The target is a SnoaL-like domain-containing protein from Actinomycetes, or possibly one domain of it: MSQQNIELVRGGYQSFANGDTESLMALFDEDIEWVQPGESAVSGTYRGKAELGEFLVALAAKEPTISPRRFLADGETVIVLSEATIGGETGHSAEVYTIRNGKTMRVQVYGDTAMMERQYGRKPVAATG

The starting binder is a 124-residue nanobody: EVQLVESGGGLVQPGGSLRLSCAASGRTYGIFFMGWYRQAPGKGRELVAGIFAGFGATGYADSVKGRFTISRDNAKNTLYLQMNSLRPEDTAVYYCAFYEPSPNGDEYRFIYYWGQGTLVTVSS

Co-folded model of the target and the binder:
Amino acid sequence: MSQQNIELVRGGYQSFANGDTESLMALFDEDIEWVQPGESAVSGTYRGKAELGEFLVALAAKEPTISPRRFLADGETVIVLSEATIGGETGHSAEVYTIRNGKTMRVQVYGDTAMMERQYGRKPVAATG
Amino acid sequence: EVQLVESGGGLVQPGGSLRLSCAASGRTYGIFFMGWYRQAPGKGRELVAGIFAGFGATGYADSVKGRFTISRDNAKNTLYLQMNSLRPEDTAVYYCAFYEPSPNGDEYRFIYYWGQGTLVTVSS
């Protein structure tokens, strides 16, 4: 049910804010896939809870603040329209959650990739040629 | 009120090792992230290593991977950084930081507690 999926995702933000790491972990599938777009040093696809944790540590370098503004749902999909402040710079994003059996299977972020590159730097790319 | 006290810094030759400790005193709430940051003269502060509780995940700056190991003792509210194979470019003041989530209406952010810093000097 779409409203139940919204409540599940909203509960995840509340667990994060309260430091309730057990409840937060319980919301993610063991094979969670988190996709951070762009070419920043923190961009990429993170698979499983261990890699997701490494991504969160990398984000902490710039003291992020997340402000979810609107929750939309259709079937297994929940879209959260958010503002994020990173390194004192504010950008907008949509986080697209895929929910199955009460667990988050995937999060695809659509966000301000230019801001992420400014704040975290570009990831190295091998020269070709 | 929380106070963070770093210790274990000092002068060491290249290739040497140091173990930094960060003891928290006072009341701490559900600590979500703990990290070591460093600041070299004339540079900004950078994250060296961090732990997210609950995920069992650690992260390291590329410059220290394989040489530094972060760990914590939850019973003592103490964060450690084992630094091996030290290089002159590791010279910096090292700070510990405890992040504590603090909801504020529709806003989700960390509250940071910072120590006073401990100097590590790696002389060439």
């Amino acid at each position: 049910m779409s409203q139940q999926n919204i409540e599940l995702v909203r509960g995840g933000y509340q667990s994060f804010a309260n430091g309730d790491t057990e409840s937060l972990m319980a919301l993610f599938d063991e094979d969670i896939e988190w996709v951070q777009p762009g070419e920043s040093a923190v961009s990429g696809t993170y698979r499983g809870k261990a890699e997701l944790g490494e991504f969160l540590v990398a984000l902490a370098a710039k003291e992020p603040t997340i402000s979810p503004r609107r929750f939309l749902a259709d079937g297994e999909t929940v879209i959260v329209l958010s503002e994020a402040t990173i390194g004192g710079e504010t950008g907008h994003s949509a986080e697209v959650y895929t929910i199955r059996n009460g667990k988050t299977m995937r999060v695809q972020v659509y966000g301000d990739t230019a801001m992420m590159e400014r704040q975290y730097g570009r990831k190295p790319v091998a020269a070709t040629g | 009120e929380v106070q963070l006290v770093e210790s274990g810094g000092g002068l060491v030759q290249p290739g040497g090792s140091l173990r930094l400790s960060c003891a928290a005193s006072g009341r701490t709430y559900g600590i979500f992230f703990m990290g070591w940051y460093r600041q070299a003269p004339g540079k900004g502060r950078e994250l060296v290593a961090g732990i997210f509780a609950g995920f069992g995940a650690t992260g390291y700056a590329d410059s220290v991977k394989g040489r530094f190991t972060i760990s914590r003792d939850n019973a003592k509210n103490t964060l450690y950084l084992q630094m091996n194979s030290l290089r002159p470019e590791d010279t910096a003041v090292y700070y510990c930081a405890f992040y504590e989530p603090s909801p504020n209406g529709d806003e989700y952010r960390f509250i940071y507690y910072w120590g006073q810093g401990t100097l590590v000097t790696v002389s060439s």

All structures and binding outcomes here are computed predictions, not experimental measurements. Residues are numbered sequentially along each chain, without an antibody numbering scheme.

The site is a largely nonpolar helical surface beside a strand. The binder's CDR1 and CDR2 loops lay phenylalanines over target F16, T21, L24, M25, L56, V57 and A60. In CDR3, Y108 rests against target Y13, A17 and P68 and pairs its backbone with that of target I66.

If the binder is given F55S, Y99M and P101S, it will likely bind far worse. In the starting design, F55 covers target M25, G53 and L56, Y99 meets target A60, and P101 meets target F16 and A17. The variant cannot be placed reliably, so its contacts are unknown, but losing three rings plausibly removes too much nonpolar surface.

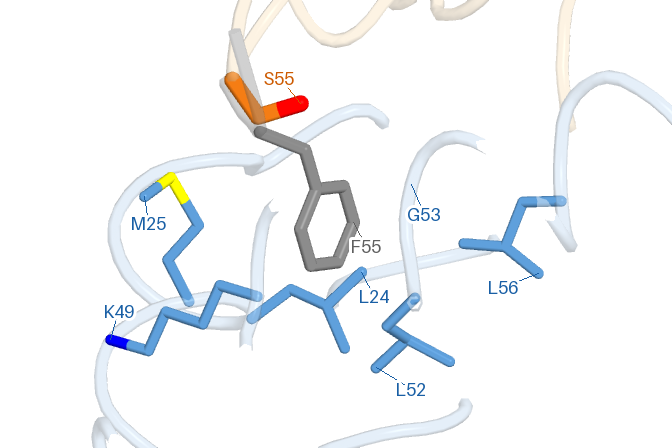
F55S laid onto the starting pose, with the old side chain gray, the new one orange, and target residues including M25, G53 and L56 blue. Each close-up shows one of several predicted models, with close polar atoms joined by dashes; the discussion ignores those that don't recur across predictions.

Given G30N, A57Y, P101V and E107T, the model expects improved binding. N30 reaches target N18 and G19, Y57 meets target A50 in place of G53, V101 keeps the proline's partners, and T107 settles against target T65. The added side-chain surface may help, but the whole binder shifts, so no single edit can be credited. All four are carried forward.

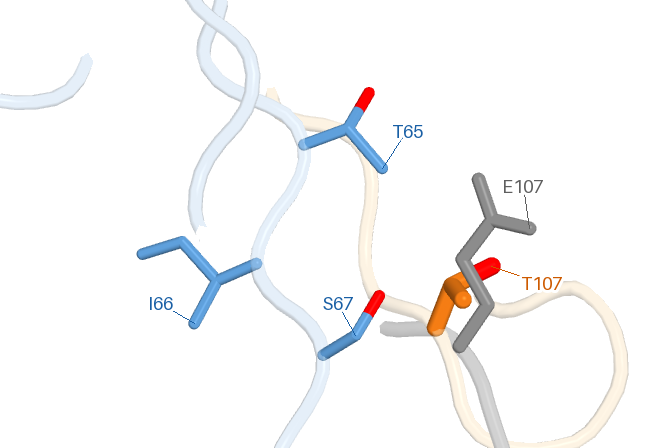
E107T beside target T65, I66 and S67.

The model suggests that F33V, Y99N, D106Q and Y108P leave affinity far lower than in the best design so far. No dependable pose emerges. Proline lacks both the aromatic ring that Y108 sets against the target and a backbone NH, so it may disrupt the pairing with target I66. The edits at 33 and 99 also shrink side chains that cover target V57.

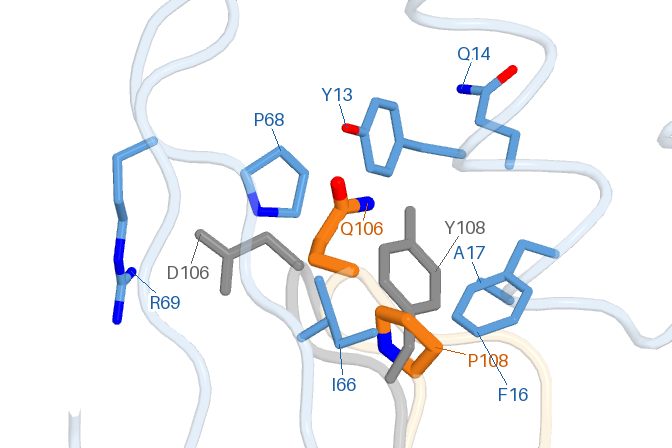
Y108P and D106Q with target Y13, A17, I66, P68 and R69.

When F33V, F110V and I111S are introduced, predicted binding declines. V33 still meets target V57, and position 111 remains marginal. V110 keeps the backbone hydrogen bond to target P64 but no longer reaches target F16 and I66. That loss may matter in this setting, although its effect is not isolated.

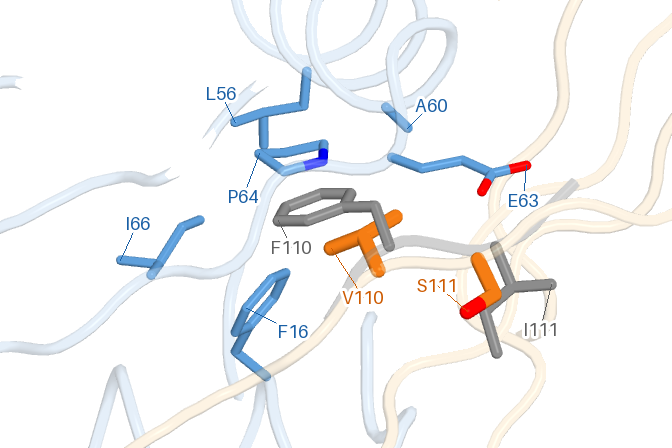
F110V and I111S near target F16, E63, P64 and I66.

The expected effect of F52L, G54R and T107I is to reduce binding. L52 lies against target L56 and V57, R54 forms a salt bridge with target D20, and I107 moves from target T65 to R69. Meanwhile, binder F110 loses its backbone bond to target P64, which may help cancel the value of the new charge pair.

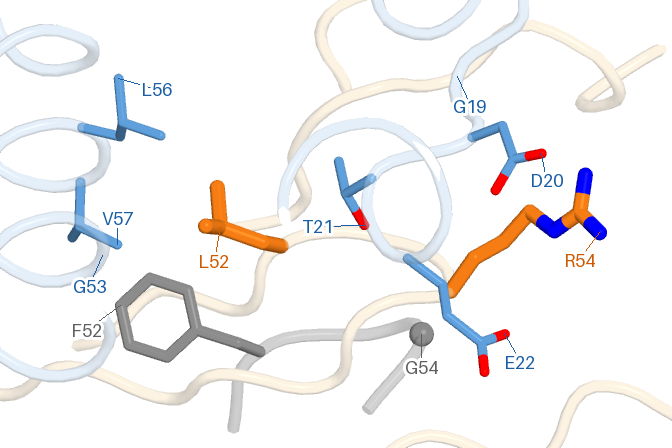
F52L and G54R with target D20, T21, L56 and V57.

With F52L, A53S and F110V, the binder will likely bind far better. S53 keeps the alanine's backbone bond to target T21 and adds hydrogen bonds to that residue and to the backbone of target G19. L52 fits among target T21, L56 and V57, while V110 retains only target P64. Both of these edits have appeared in losing variants, which points to the serine hydroxyl, or to the combination, as the source of the gain. This becomes the best design so far.

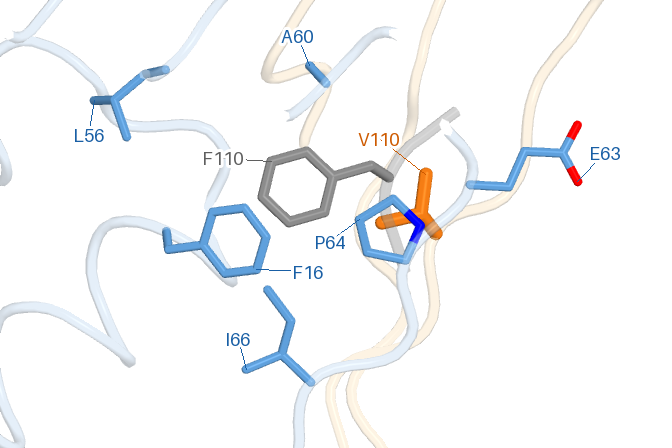
F110V among target F16, A60, E63, P64 and I66.

Given G59Y, D106S, Y108L and R109L, the model expects greatly diminished binding. The salt bridge from D106 to target R69 becomes a hydrogen bond, and L108 keeps the backbone pairing but loses target P68. Y59 and L109 gain contact with target E54 and T65, respectively, without rescuing the variant. Leucine may fill the space between helix and strand less well than tyrosine.

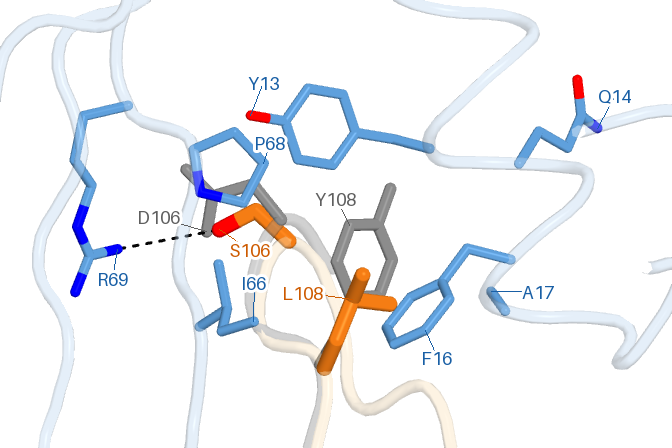
Y108L and D106S with target Y13, I66, P68 and R69.

The model suggests that S53D, F55N and Y112W leave affinity much lower. D53 retains only the backbone bond to target T21, probably because a carboxylate cannot donate hydrogen bonds as a hydroxyl does. W112 rests on target A60 and E63 but gives up the tyrosine's bonds to the target backbone at A60 and K62. N55 still meets target E22.

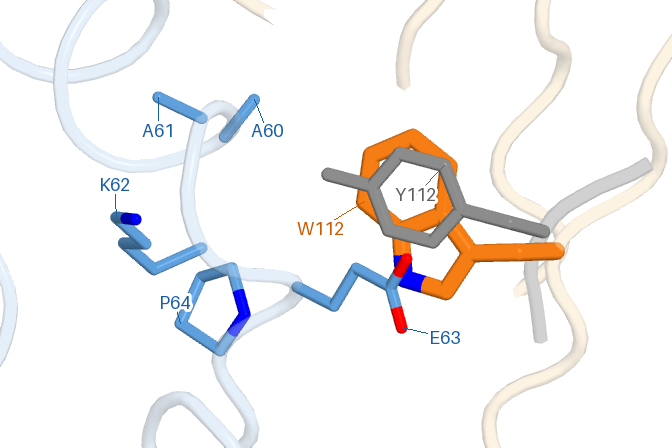
Y112W beside target A60, K62 and E63.

When F32W, G50I, Y57R and P103Y are introduced, modelled binding falls sharply. Y57 by now spans target T21, M25, K49, A50 and G53, whereas R57 only grazes A50, and its positive charge may be unwelcome near K49. W32 still covers target F16 and L24, I50 makes little contact, and Y103 stays on target A17. The lost ring at 57 is the most visible candidate for the damage.

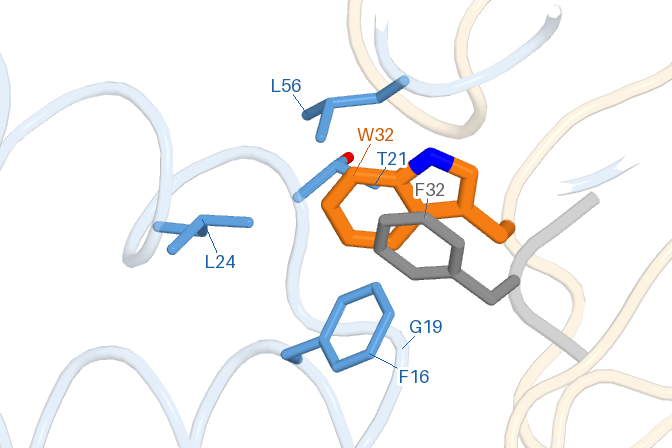
F32W among target F16, G19, T21 and L24.

The predicted effect of G50W, S53F, G59K and V101L is a large reduction in binding. F53 loses all the serine's hydrogen bonds to target G19 and T21, L101 loses target A17, and the binder shifts. W50 contacts target E54 and K59 forms a salt bridge with it, but these additions appear to be a poor exchange for a close polar fit against the target loop.

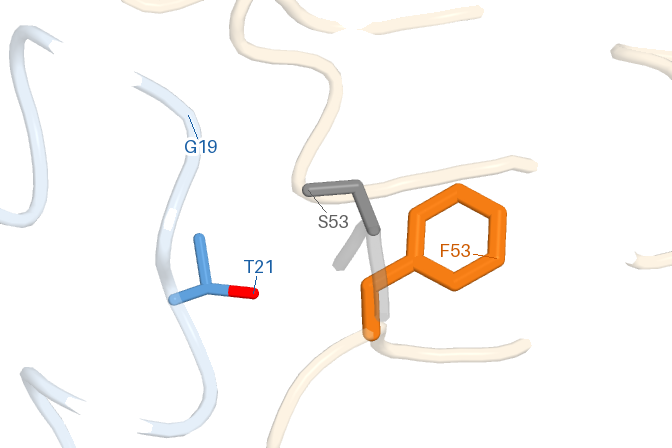
S53F beside target G19 and T21.

If the binder receives F33I, V101P, T107E and Y112A, it will likely bind much worse. I33 loses target A60, E107 loses the threonine's hydrogen bond to target S67, and A112 trades the tyrosine's bonds for a backbone bond to target E63. P101 keeps target F16 and A17, yet binder N30 slips off target A17 and N18. The losses are too scattered to assign to one edit.

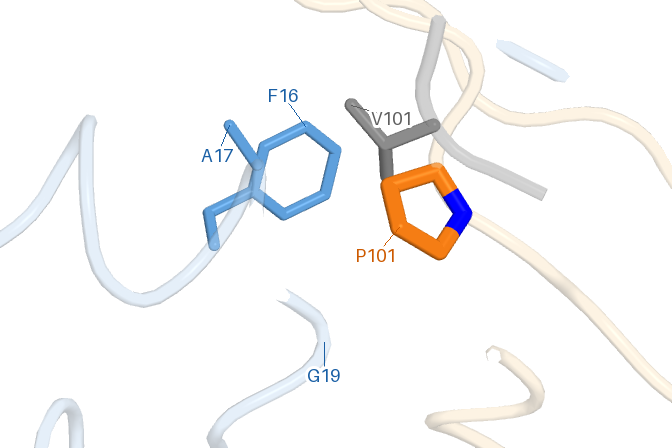
V101P with target F16, A17 and G19.

Given F33L, L52I, D106G and T107R, the model expects far weaker binding. G106 gives up the salt bridge to target R69, and R107 brings a like charge close to that arginine. L33 loses target A60. Although I52 keeps the leucine's partners, its neighbour S53 loses its side-chain hydrogen bonds. Repulsion and a disturbed CDR2 are both plausible causes.

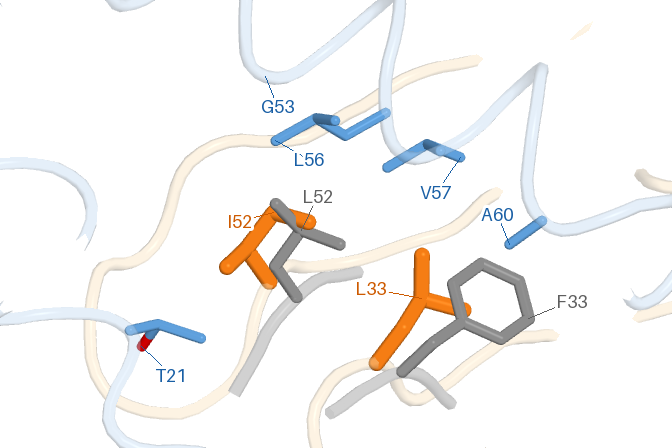
L52I and F33L with target T21, L56, V57 and A60.

The model suggests that G54Q, F55T and D106G leave affinity higher than before. Where glycine has no steady contact, Q54 lies against target D20 and E22 and bonds to the target backbone at T21 and E22. T55 adds hydrogen bonds to target T21 and reaches target M25. This richer polar network seems to outweigh the lost salt bridge to target R69, and all three edits are kept.

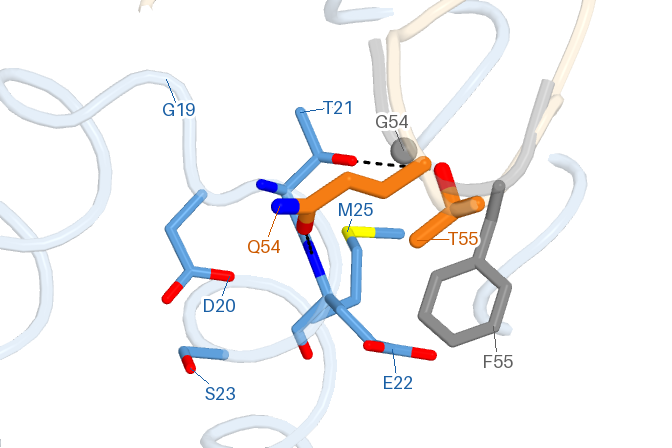
F55T and G54Q beside target D20, T21, E22 and M25.

When Y99L, I111S and Y112A are introduced, computed binding holds about steady. L99 still meets target A60, S111 is peripheral, and A112 again substitutes a backbone bond to target E63 for the tyrosine's bonds. Neither aromatic ring appears essential here, but the edits are not carried forward.

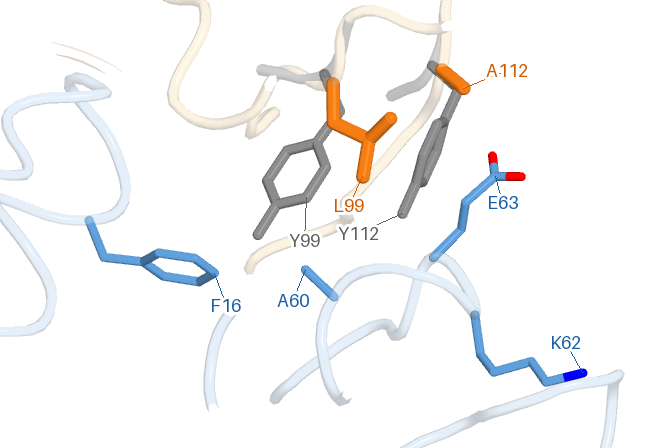
Y112A and Y99L near target A60, K62 and E63.

The expected effect of F33V, G56D, P103D and Y112A is to improve binding. V33 preserves contact with target V57 and A60, and A112 bonds through its backbone to target E63. D56 has no lasting partner, and D103 only brushes target Q14 and A17. Elsewhere, binder F32 gains target L56 and binder L52 gains target M25, but the contacts do not clearly explain the improvement. This variant becomes the best design so far.

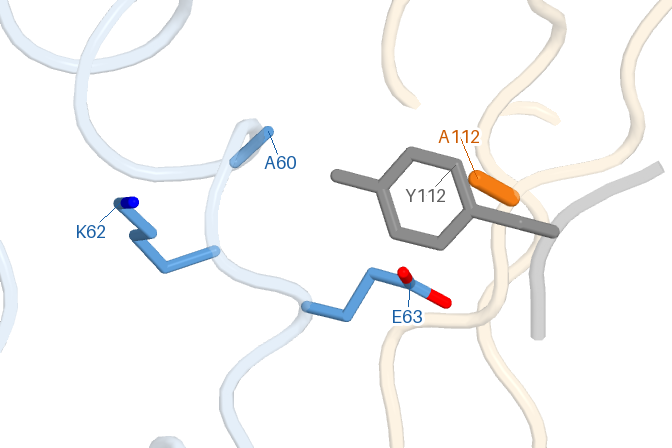
Y112A with target A60, K62 and E63.

With Q54N, Y99L and T107I, the binder will likely bind about as well as before. The shorter N54 withdraws from target T21 and E22, L99 keeps only target A60, and I107 loses the hydrogen bond to target S67. New contacts from framework residues Y37 and L47 to target A61 may compensate. The edits are set aside.

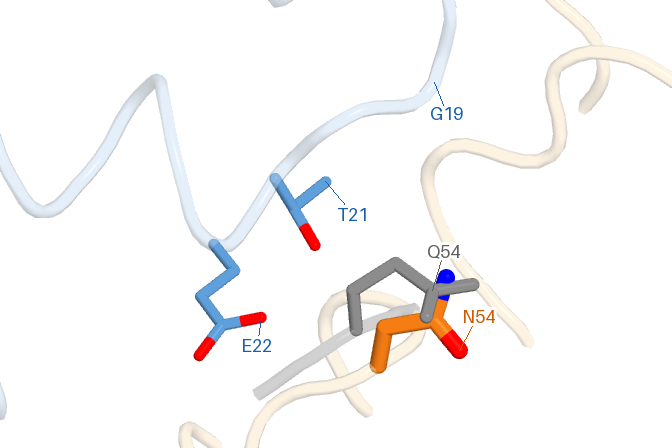
Q54N beside target G19, T21 and E22.

Given G50S, Y99N and Y108L, the model expects diminished binding. S50 gains contact with target V57, but N99 loses target A61 and E63, and L108 loses target Y13 and P68 while keeping its backbone bond. As in the earlier variant with leucine at 108, backbone pairing alone seems not to replace the ring's reach.

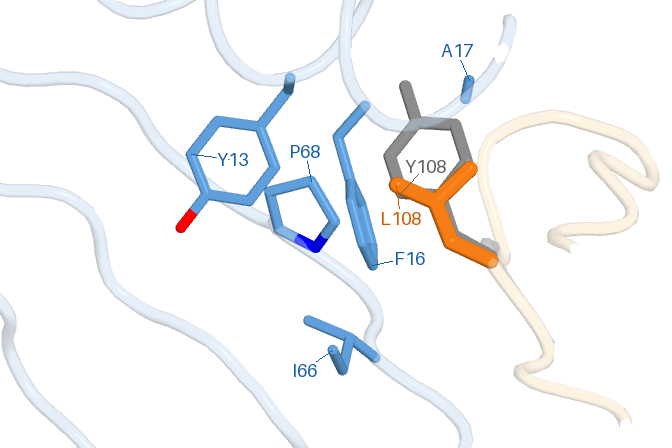
Y108L among target Y13, F16, A17, I66 and P68.

The best design overall is the variant that adds F33V, G56D, P103D and Y112A to the earlier retained edits, and it is predicted to bind far better than the start, with a confidently modelled interface: EVQLVESGGGLVQPGGSLRLSCAASGRTYNIFVMGWYRQAPGKGRELVAGILSQTDYTGYADSVKGRFTISRDNAKNTLYLQMNSLRPEDTAVYYCAFYEVSDNGGTYRVIAYWGQGTLVTVSS

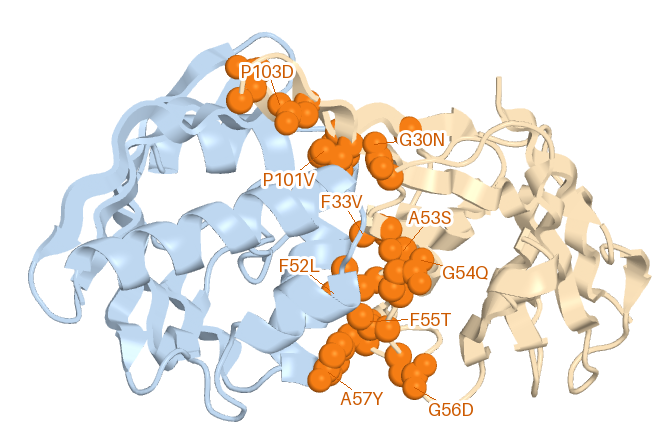
The final complex, with the target pale blue, the binder pale orange, and side chains that differ from the start as orange spheres.

The predictions favor a nonpolar centre flanked by hydrogen bonds, although each position's role is inferred from grouped edits. At the centre, binder F32, V33, L52 and V101 cover target F16, A17, L56, V57 and A60, and modest aliphatic side chains suffice at 33, 52 and 101. On one flank, the target stretch from G19 to E22 suits a small hydroxyl at binder position 53, supported by polar Q54 and T55, while binder Y57 spreads over target M25, K49 and A50. On the other, binder Y108 supplies a ring against target Y13 and P68 and a backbone bond to target I66. Binder positions 110 and 112 bond through their backbones to target P64 and E63 and can be small.

The predictions disfavor variants with bulk or negative charge at binder position 53, arginine at 57 or 107, or leucine or proline at 108. Salt bridges at the rim are no guarantee of stronger predicted binding: those made to target D20 and E54 accompany losses, and the one to target R69 is dispensable.